The target is a YolD-like protein from Clostridia.

Target sequence: MPRADRASQFMPFAALKGFEEALAAKEKIIVPKVELSEDALEYLDFQINKLRVGDRVTVVYYEDDAYVKKTGMVTKINPQAGYLTVVTTDIGFEDIRDIQF

Starting binder sequence: SEVEMVLAKIKELKEKLKKTKDPEERLEIFEQIMEYKSKLADMLIEALERRGYKLTEENKEIIRAMFKAMKEEMLEMVGQYIKQLQQ

In silico complex, binder last:
Amino acid sequence: MPRADRASQFMPFAALKGFEEALAAKEKIIVPKVELSEDALEYLDFQINKLRVGDRVTVVYYEDDAYVKKTGMVTKINPQAGYLTVVTTDIGFEDIRDIQF
Amino acid sequence: SEVEMVLAKIKELKEKLKKTKDPEERLEIFEQIMEYKSKLADMLIEALERRGYKLTEENKEIIRAMFKAMKEEMLEMVGQYIKQLQQ
Repeated sequence: MPRADRASQFMPFAALKGFEEALAAKEKIIVPKVELSEDALEYLDFQINKLRVGDRVTVVYYEDDAYVKKTGMVTKINPQAGYLTVVTTDIGFEDIRDIQF
Repeated sequence: SEVEMVLAKIKELKEKLKKTKDPEERLEIFEQIMEYKSKLADMLIEALERRGYKLTEENKEIIRAMFKAMKEEMLEMVGQYIKQLQQ
């Protein structure tokens, strides 16, 4: 079904419809990457600046066409390279959508 | 509707944020904005569960994170979707 390339004026709504279908099939939720709002960007910057190696966190981030969750210890924070590591998973700051301490 | 009340509150908080300089007060406003975005996500979650969908806790956490990231125009579109599901 070539619905992803349809000239839909409601691409965010189409992503939500795909979300509903994925839930019904009990499949991984395949969605477009959500563009961050200005308030979300500022809040994430605050959270990243508060973050310390050794913190136990839950991070929701975009990976391979889907949002996924990782919970564990922050083992590295590399601001220059723009990523942090939870356990052994490297997560780019641009892919992060939520951090829960 | 409750959806419209939540959307209006988010807009109000974003306007307040523009006028706020104190870092601790700004953080409180950010946290309130995220709480209301998460509340909107919970309304979607509830509507889906009423329609028979079984959502894991991971599903719910991802939905809340997506809503927290959304721009205002997308929140409005999703709000209309939620209202349709609630009818």

All structures and changes in binding described here are computed predictions, not laboratory measurements.

## Step 1

For L48R+K68A+K71N, predicted affinity is severely compromised, and the starting design is kept. Binder Lys68 and Lys71 originally form salt bridges with target Asp98 and Glu35, while binder Leu48 grazes target Phe19, Glu20 and Leu23. The variant cannot be placed reliably, so the lost charges and the arginine near hydrophobic residues are only possible causes.

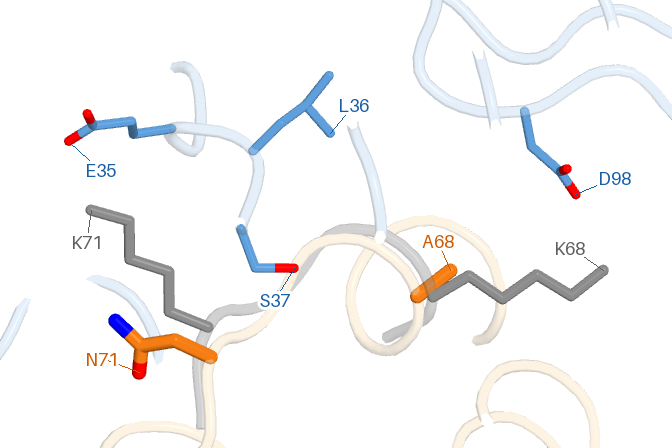
K71N and K68A near target Glu35, Ser37 and Asp98, with old side chains gray, new ones orange and target residues blue. Here and below, any dashes link polar atoms that lie close in one sampled model; the description keeps to bonds found in a majority of the models.

## Step 2

The L48W+K71H+M77L variant is predicted to lose affinity. Binder Trp48 packs against target Phe19, Glu20 and Leu23, and binder residue 77 moves from target Phe10 to Phe13. Binder His71 retains only target Ser37, and binder Ala65 and Ala69 leave target Asp98 and Arg97. The added packing apparently does not offset these changes.

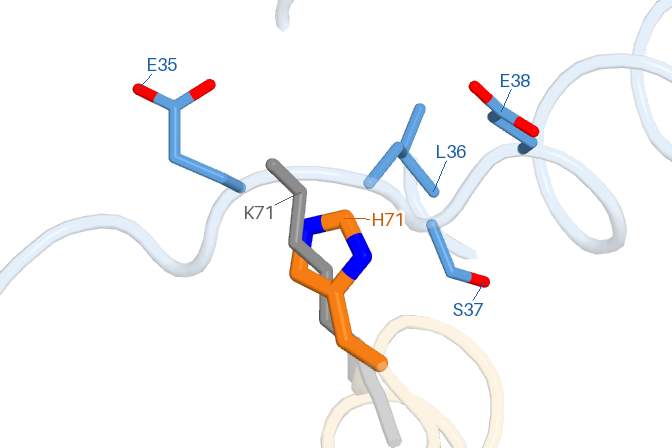
K71H beside target Glu35, Leu36 and Ser37.

## Step 3

For F30K+K37D+M77I, we expect binding far weaker than that of the best design so far. No dependable complex emerges. Binder Phe30 originally lies against target Asp39, Glu42 and Tyr43, and binder Lys37 pairs with that aspartate. Lysine may suit the first site poorly, while aspartate at the second would turn attraction into repulsion.

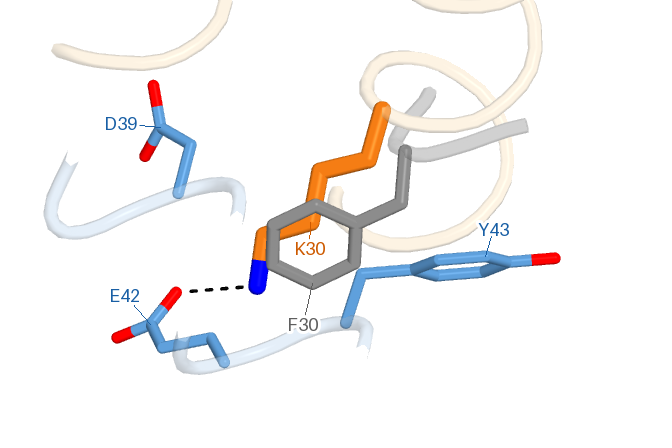
F30K with target Asp39, Glu42 and Tyr43.

## Step 4

Modelled affinity for K37T+N59Y is compromised. Binder Tyr59 keeps target Leu23, reaches Ile29 and hydrogen-bonds to the Glu27 backbone. However, binder Thr37 loses the lysine's hydrogen bond to target Ser37 and salt bridge to Asp39, and binder Met34 leaves target Asp39 and Ala40. A short, neutral side chain probably cannot hold this acidic region as lysine does.

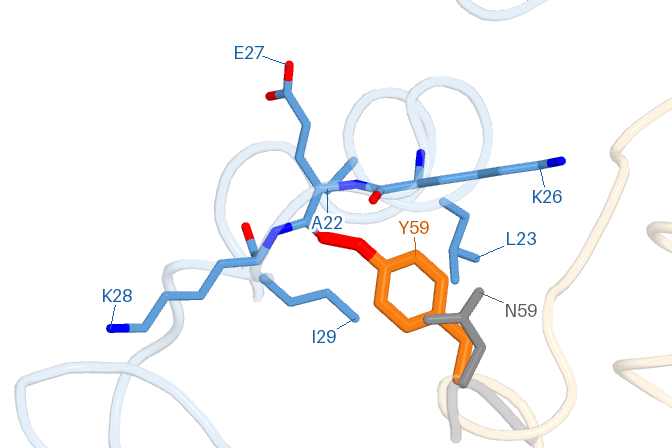
N59Y among target Leu23, Glu27 and Ile29.

## Step 5

The L27D+I63A variant is expected to lose affinity. Binder Leu27 rests on target Tyr43 and Phe46, whereas aspartate keeps only the phenylalanine. Binder Ala63 still meets target Phe19 and adds Leu23, so the likelier cost is a carboxylate set against an aromatic surface.

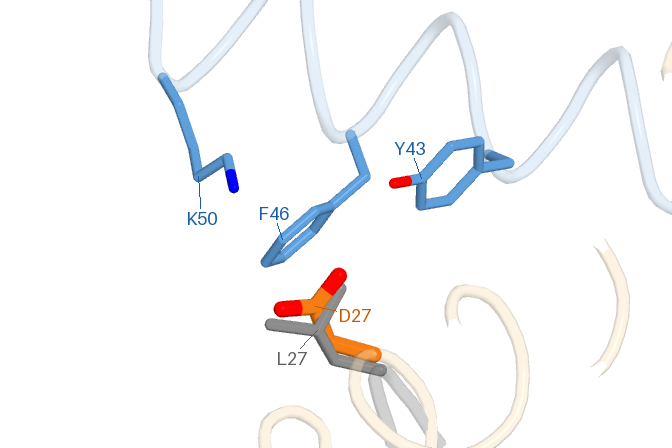
L27D next to target Tyr43, Phe46 and Lys50.

## Step 6

With L27K+K71R+Y81A, we expect much weaker binding than with the best design so far. The variant's placement is uncertain, leaving only the old contacts as a guide. Binder Lys27 would bring charge to target Tyr43 and Phe46, and truncating binder Tyr81 removes the side chain that covers target Leu16 and hydrogen-bonds to Glu20. Either could contribute.

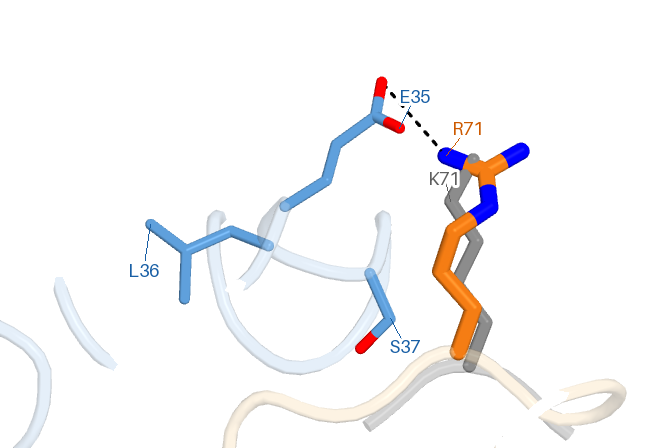
K71R alongside target Glu35, Leu36 and Ser37.

## Step 7

Predicted affinity for Y53V+K71A is essentially unaltered, and the mutations are not retained. Binder Val53 keeps target Leu23 but gives up Glu20 and Ala24. Binder Ala71 loses the salt bridge to target Glu35 and merely brushes Ser37. Neither original loop side chain therefore seems essential.

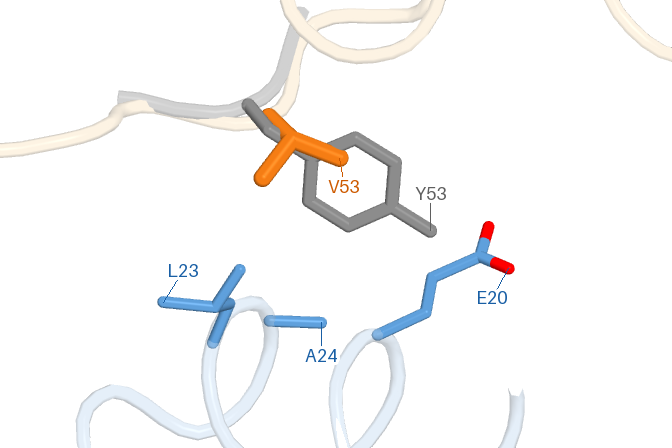
Y53V facing target Glu20, Leu23 and Ala24.

## Step 8

The L27W+M34Y+M77V variant loses affinity in the prediction. Binder Trp27 preserves contact with target Tyr43 and Phe46, and binder residue 77 trades target Phe10 for Pro12. Binder Tyr34 holds target Tyr43 but loses Asp39 and Ala40, perhaps because a rigid ring follows this helix less closely than flexible methionine.

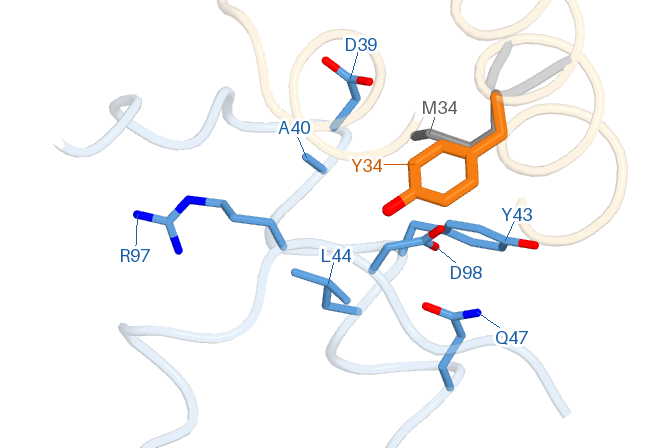
M34Y with target Asp39, Ala40, Tyr43 and nearby residues.

## Step 9

For K37A+I62K, binding is expected to be far weaker than in the best design so far. No convincing bound arrangement is found. Alanine removes the bonds from binder Lys37 to target Ser37 and Asp39, while lysine introduces charge where binder Ile62 meets target Tyr67. Their effects cannot be separated.

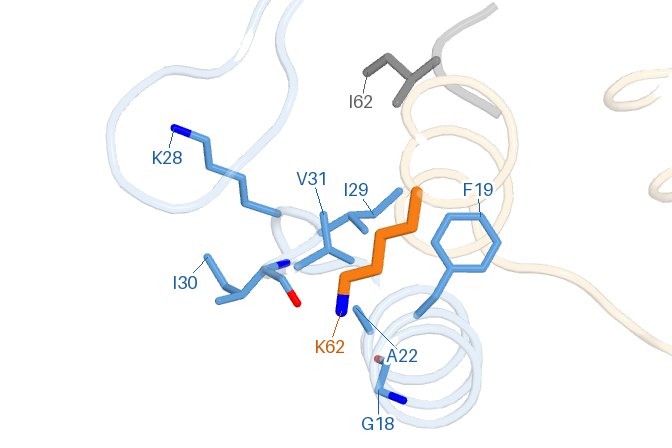
I62K laid onto the earlier design's pose, near target Phe19, Ile29 and Val31.

## Step 10

Computed affinity for L48E+N59K is heavily compromised. Binder Leu48 and Asn59 both originally adjoin target Leu23, where new charges may be unwelcome, and binder Glu48 could also repel target Glu20. Without a trustworthy structure, both explanations remain tentative.

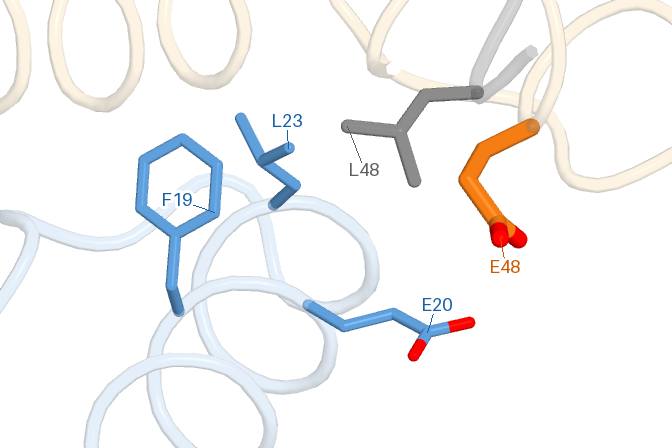
L48E superimposed on the earlier design's pose, beside target Phe19, Glu20 and Leu23.

## Step 11

The L27R+I62L variant is predicted to lose affinity. Binder Arg27 keeps target Phe46 but loses Tyr43, just as aspartate did, suggesting that neither charge suits this site. Binder Leu62 extends from target Tyr67 to Val60 and Val68, but other residues of the same binder helix lose target Leu23, Arg97 and Asp98.

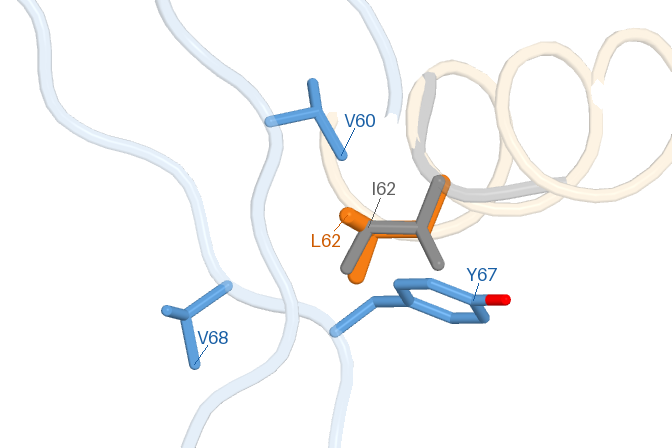
I62L against target Val60, Tyr67 and Val68.

## Step 12

For F30L+M77I, we expect stronger binding, and the variant becomes the best design so far. Binder Leu30 preserves the phenylalanine's contacts with target Asp39, Glu42 and Tyr43 and adds Phe46, so the smaller hydrophobic residue may fit this helix better. Binder residue 77 shifts from target Phe10 to Pro12. Either mutation could supply the gain, although M77I now looks an unlikely sole cause of the loss in step 3.

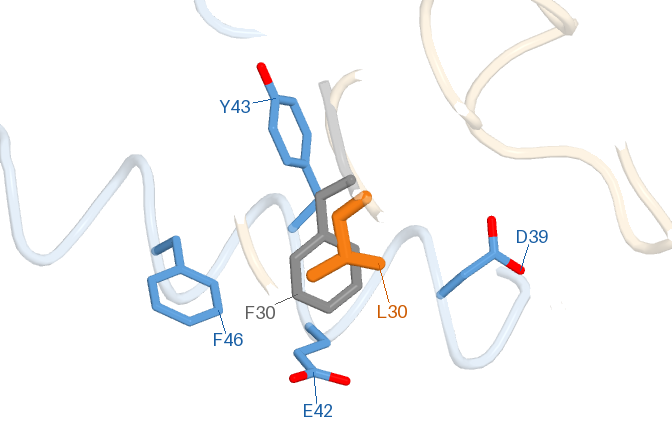
F30L among target Asp39, Glu42, Tyr43 and Phe46.

## Step 13

For M34L+Y81L, predicted affinity is compromised relative to the new best design. Binder Leu34, like tyrosine before it, keeps target Tyr43 but loses Asp39 and Ala40, which suggests that methionine's unbranched reach matters. Binder Leu81 retains the packing on target Phe13 and Leu16 but lacks the hydroxyl that bonds to Glu20, another possible cost.

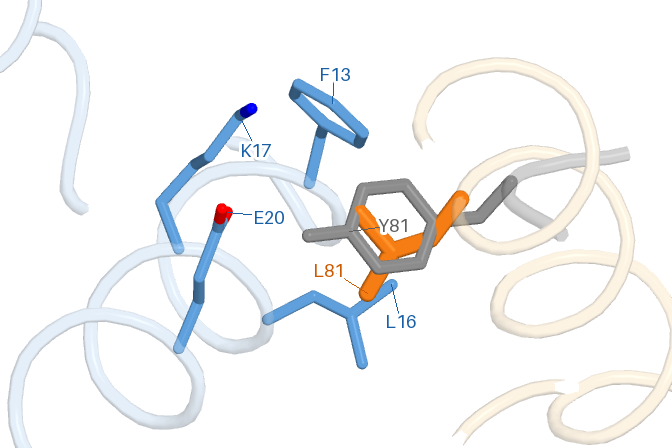
Y81L near target Phe13, Leu16 and Glu20.

## Step 14

The L44F+N59Q+M74Q variant is predicted to gain affinity, and all three mutations are carried forward. Binder Phe44 reaches target Phe13, where leucine had no lasting contact, and binder Phe67 joins it. Binder Gln59 spans target Leu23 and now Ile29, while the previously unengaged binder position 74 only skims target Glu35. Binder Glu61 also swaps its salt bridge with target Lys69 for a hydrogen bond to Gln100. Aromatic packing and the longer amide are plausible contributors, though neither is isolated.

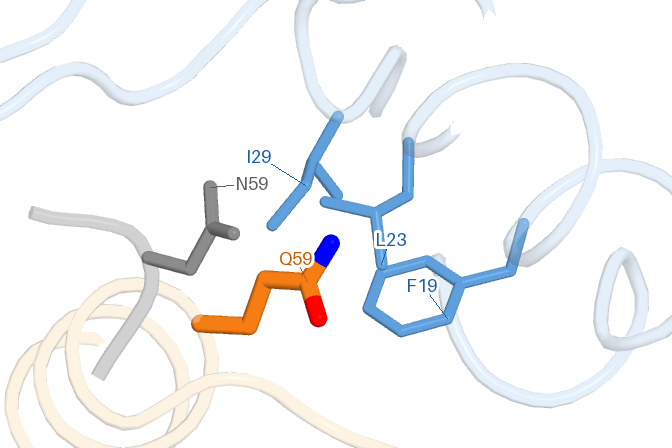
N59Q beside target Phe19, Leu23 and Ile29.

## Step 15

With F44I+I62R+F67L, expected binding is weaker than that of the best design so far. Binder Ile44 and Leu67 both lose target Phe13, consistent with aromatic rings reaching it more readily. Binder Arg62 hydrogen-bonds to the backbone of target Tyr67 but forfeits the isoleucine's packing against that residue and Ile29, which may be a poor exchange.

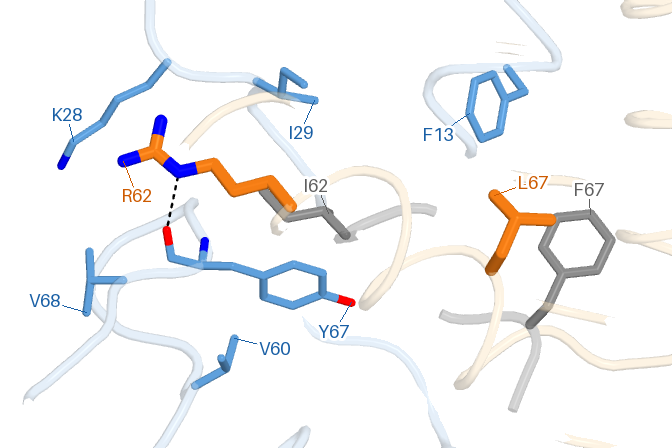
I62R and F67L with target Phe13, Ile29 and Tyr67.

## Step 16

Modelled affinity for L55F+A65Y+A69I is severely compromised. Binder position 55 stays clear of the target. Binder Tyr65 leaves target Val60 and gains Tyr67 and Arg97, while binder Ile69 adds target Val34 and Leu36 and keeps its backbone hydrogen bond to Ser37. Yet the binder shifts, and its Ile62 and Met66 lose target Tyr67 and Val31, respectively. Enlarging the alanines probably pushes their helix out of position.

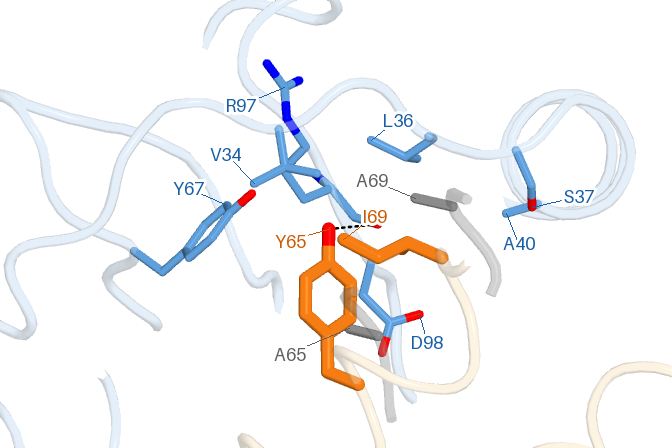
A69I and A65Y amid target Val34, Leu36, Tyr67 and Arg97.

## Step 17

The L48M+Y53V variant is predicted to keep roughly the same affinity and is not adopted. Binder Met48 gains target Leu23, binder residue 53 moves from target Glu20 to Ala24, and binder Arg51 pairs with that glutamate. Meanwhile binder Phe67 loses target Phe13, so gains and losses may cancel.

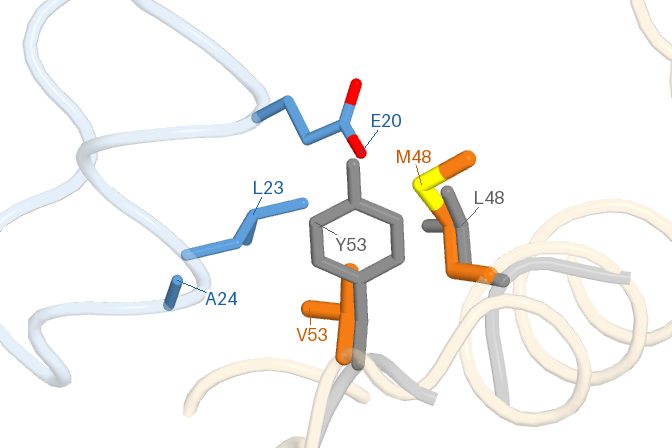
Y53V and L48M near target Glu20, Leu23 and Ala24, with the old binder laid onto the new pose.

## Step 18

For L30K+A65E, we expect binding far weaker than that of the best design so far. The complex cannot be modelled with confidence. Lysine again replaces a hydrophobic residue at binder position 30, beside target Tyr43 and Phe46. Binder Ala65 lies against target Val60 and Asp98, where glutamate could suffer both crowding and repulsion.

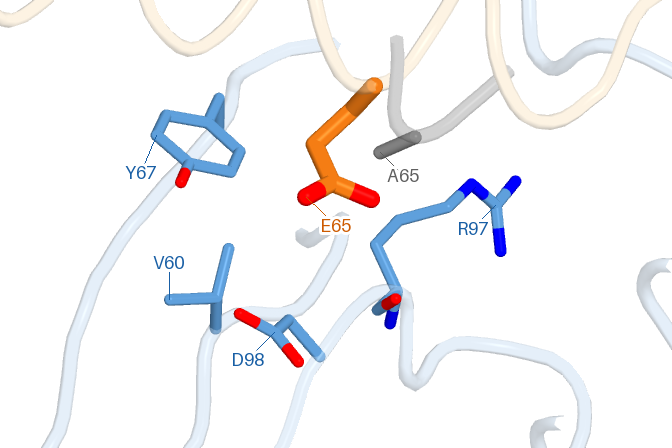
A65E with target Val60, Tyr67, Arg97 and Asp98.

## Step 19

Predicted affinity for E76K+Q84E is about unaltered, so neither mutation is kept. Binder position 76 has no persistent target contact with either charge. Binder Glu84 newly forms a salt bridge with target Arg6 and touches Phe10, but binder Phe67 loses target Phe13, possibly offsetting any benefit.

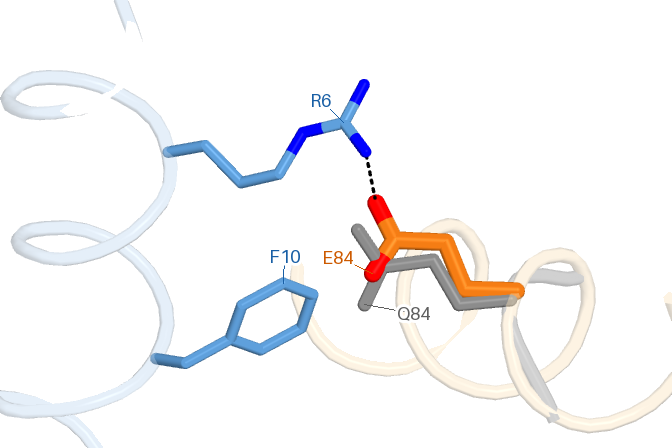
Q84E beside target Arg6 and Phe10, with the old binder superimposed on the new pose.

## The final design

The best design overall comes from step 14 and carries F30L+L44F+N59Q+M74Q+M77I. It is predicted to bind far better than the start, with a confidently modelled interface.

Final binder sequence: SEVEMVLAKIKELKEKLKKTKDPEERLEILEQIMEYKSKLADMFIEALERRGYKLTEEQKEIIRAMFKAMKEEQLEIVGQYIKQLQQ

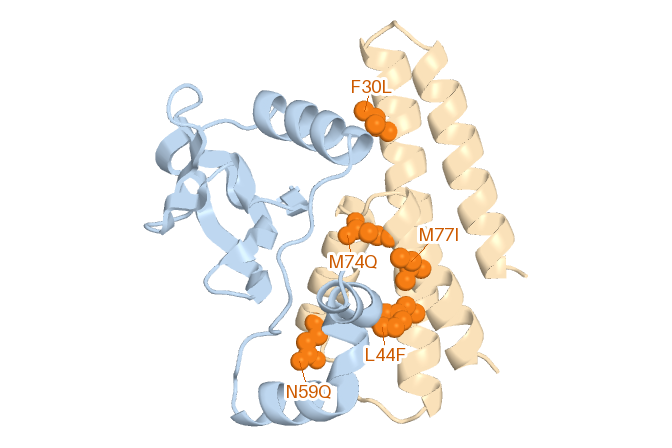
The final complex, with the target pale blue, the binder pale orange and side chains that differ from the start as orange spheres.

Because mutations always come in groups, preferences at single positions are inferences. Against the target helix running through Asp39, Tyr43 and Phe46, the predictions favor moderately sized hydrophobic binder residues (Leu27, Leu30 and flexible Met34), with binder Lys37 bonding to target Ser37 and Asp39. Around target Phe13, they favor the aromatic rings of binder Phe44 and Phe67. Along the binder's third helix, they favor neutral Gln59 against target Leu23 and Ile29, hydrophobic Ile62 against target Ile29 and Tyr67, and small residues at binder positions 65 and 69.

The predictions disfavor charge at binder positions 27, 30, 48 and 62, replacement of binder Met34 or Lys37, and added bulk at the two alanines. Binder positions 53, 71, 76 and 84 appear more permissive, and extra contacts seem to offer little when they displace the central packing.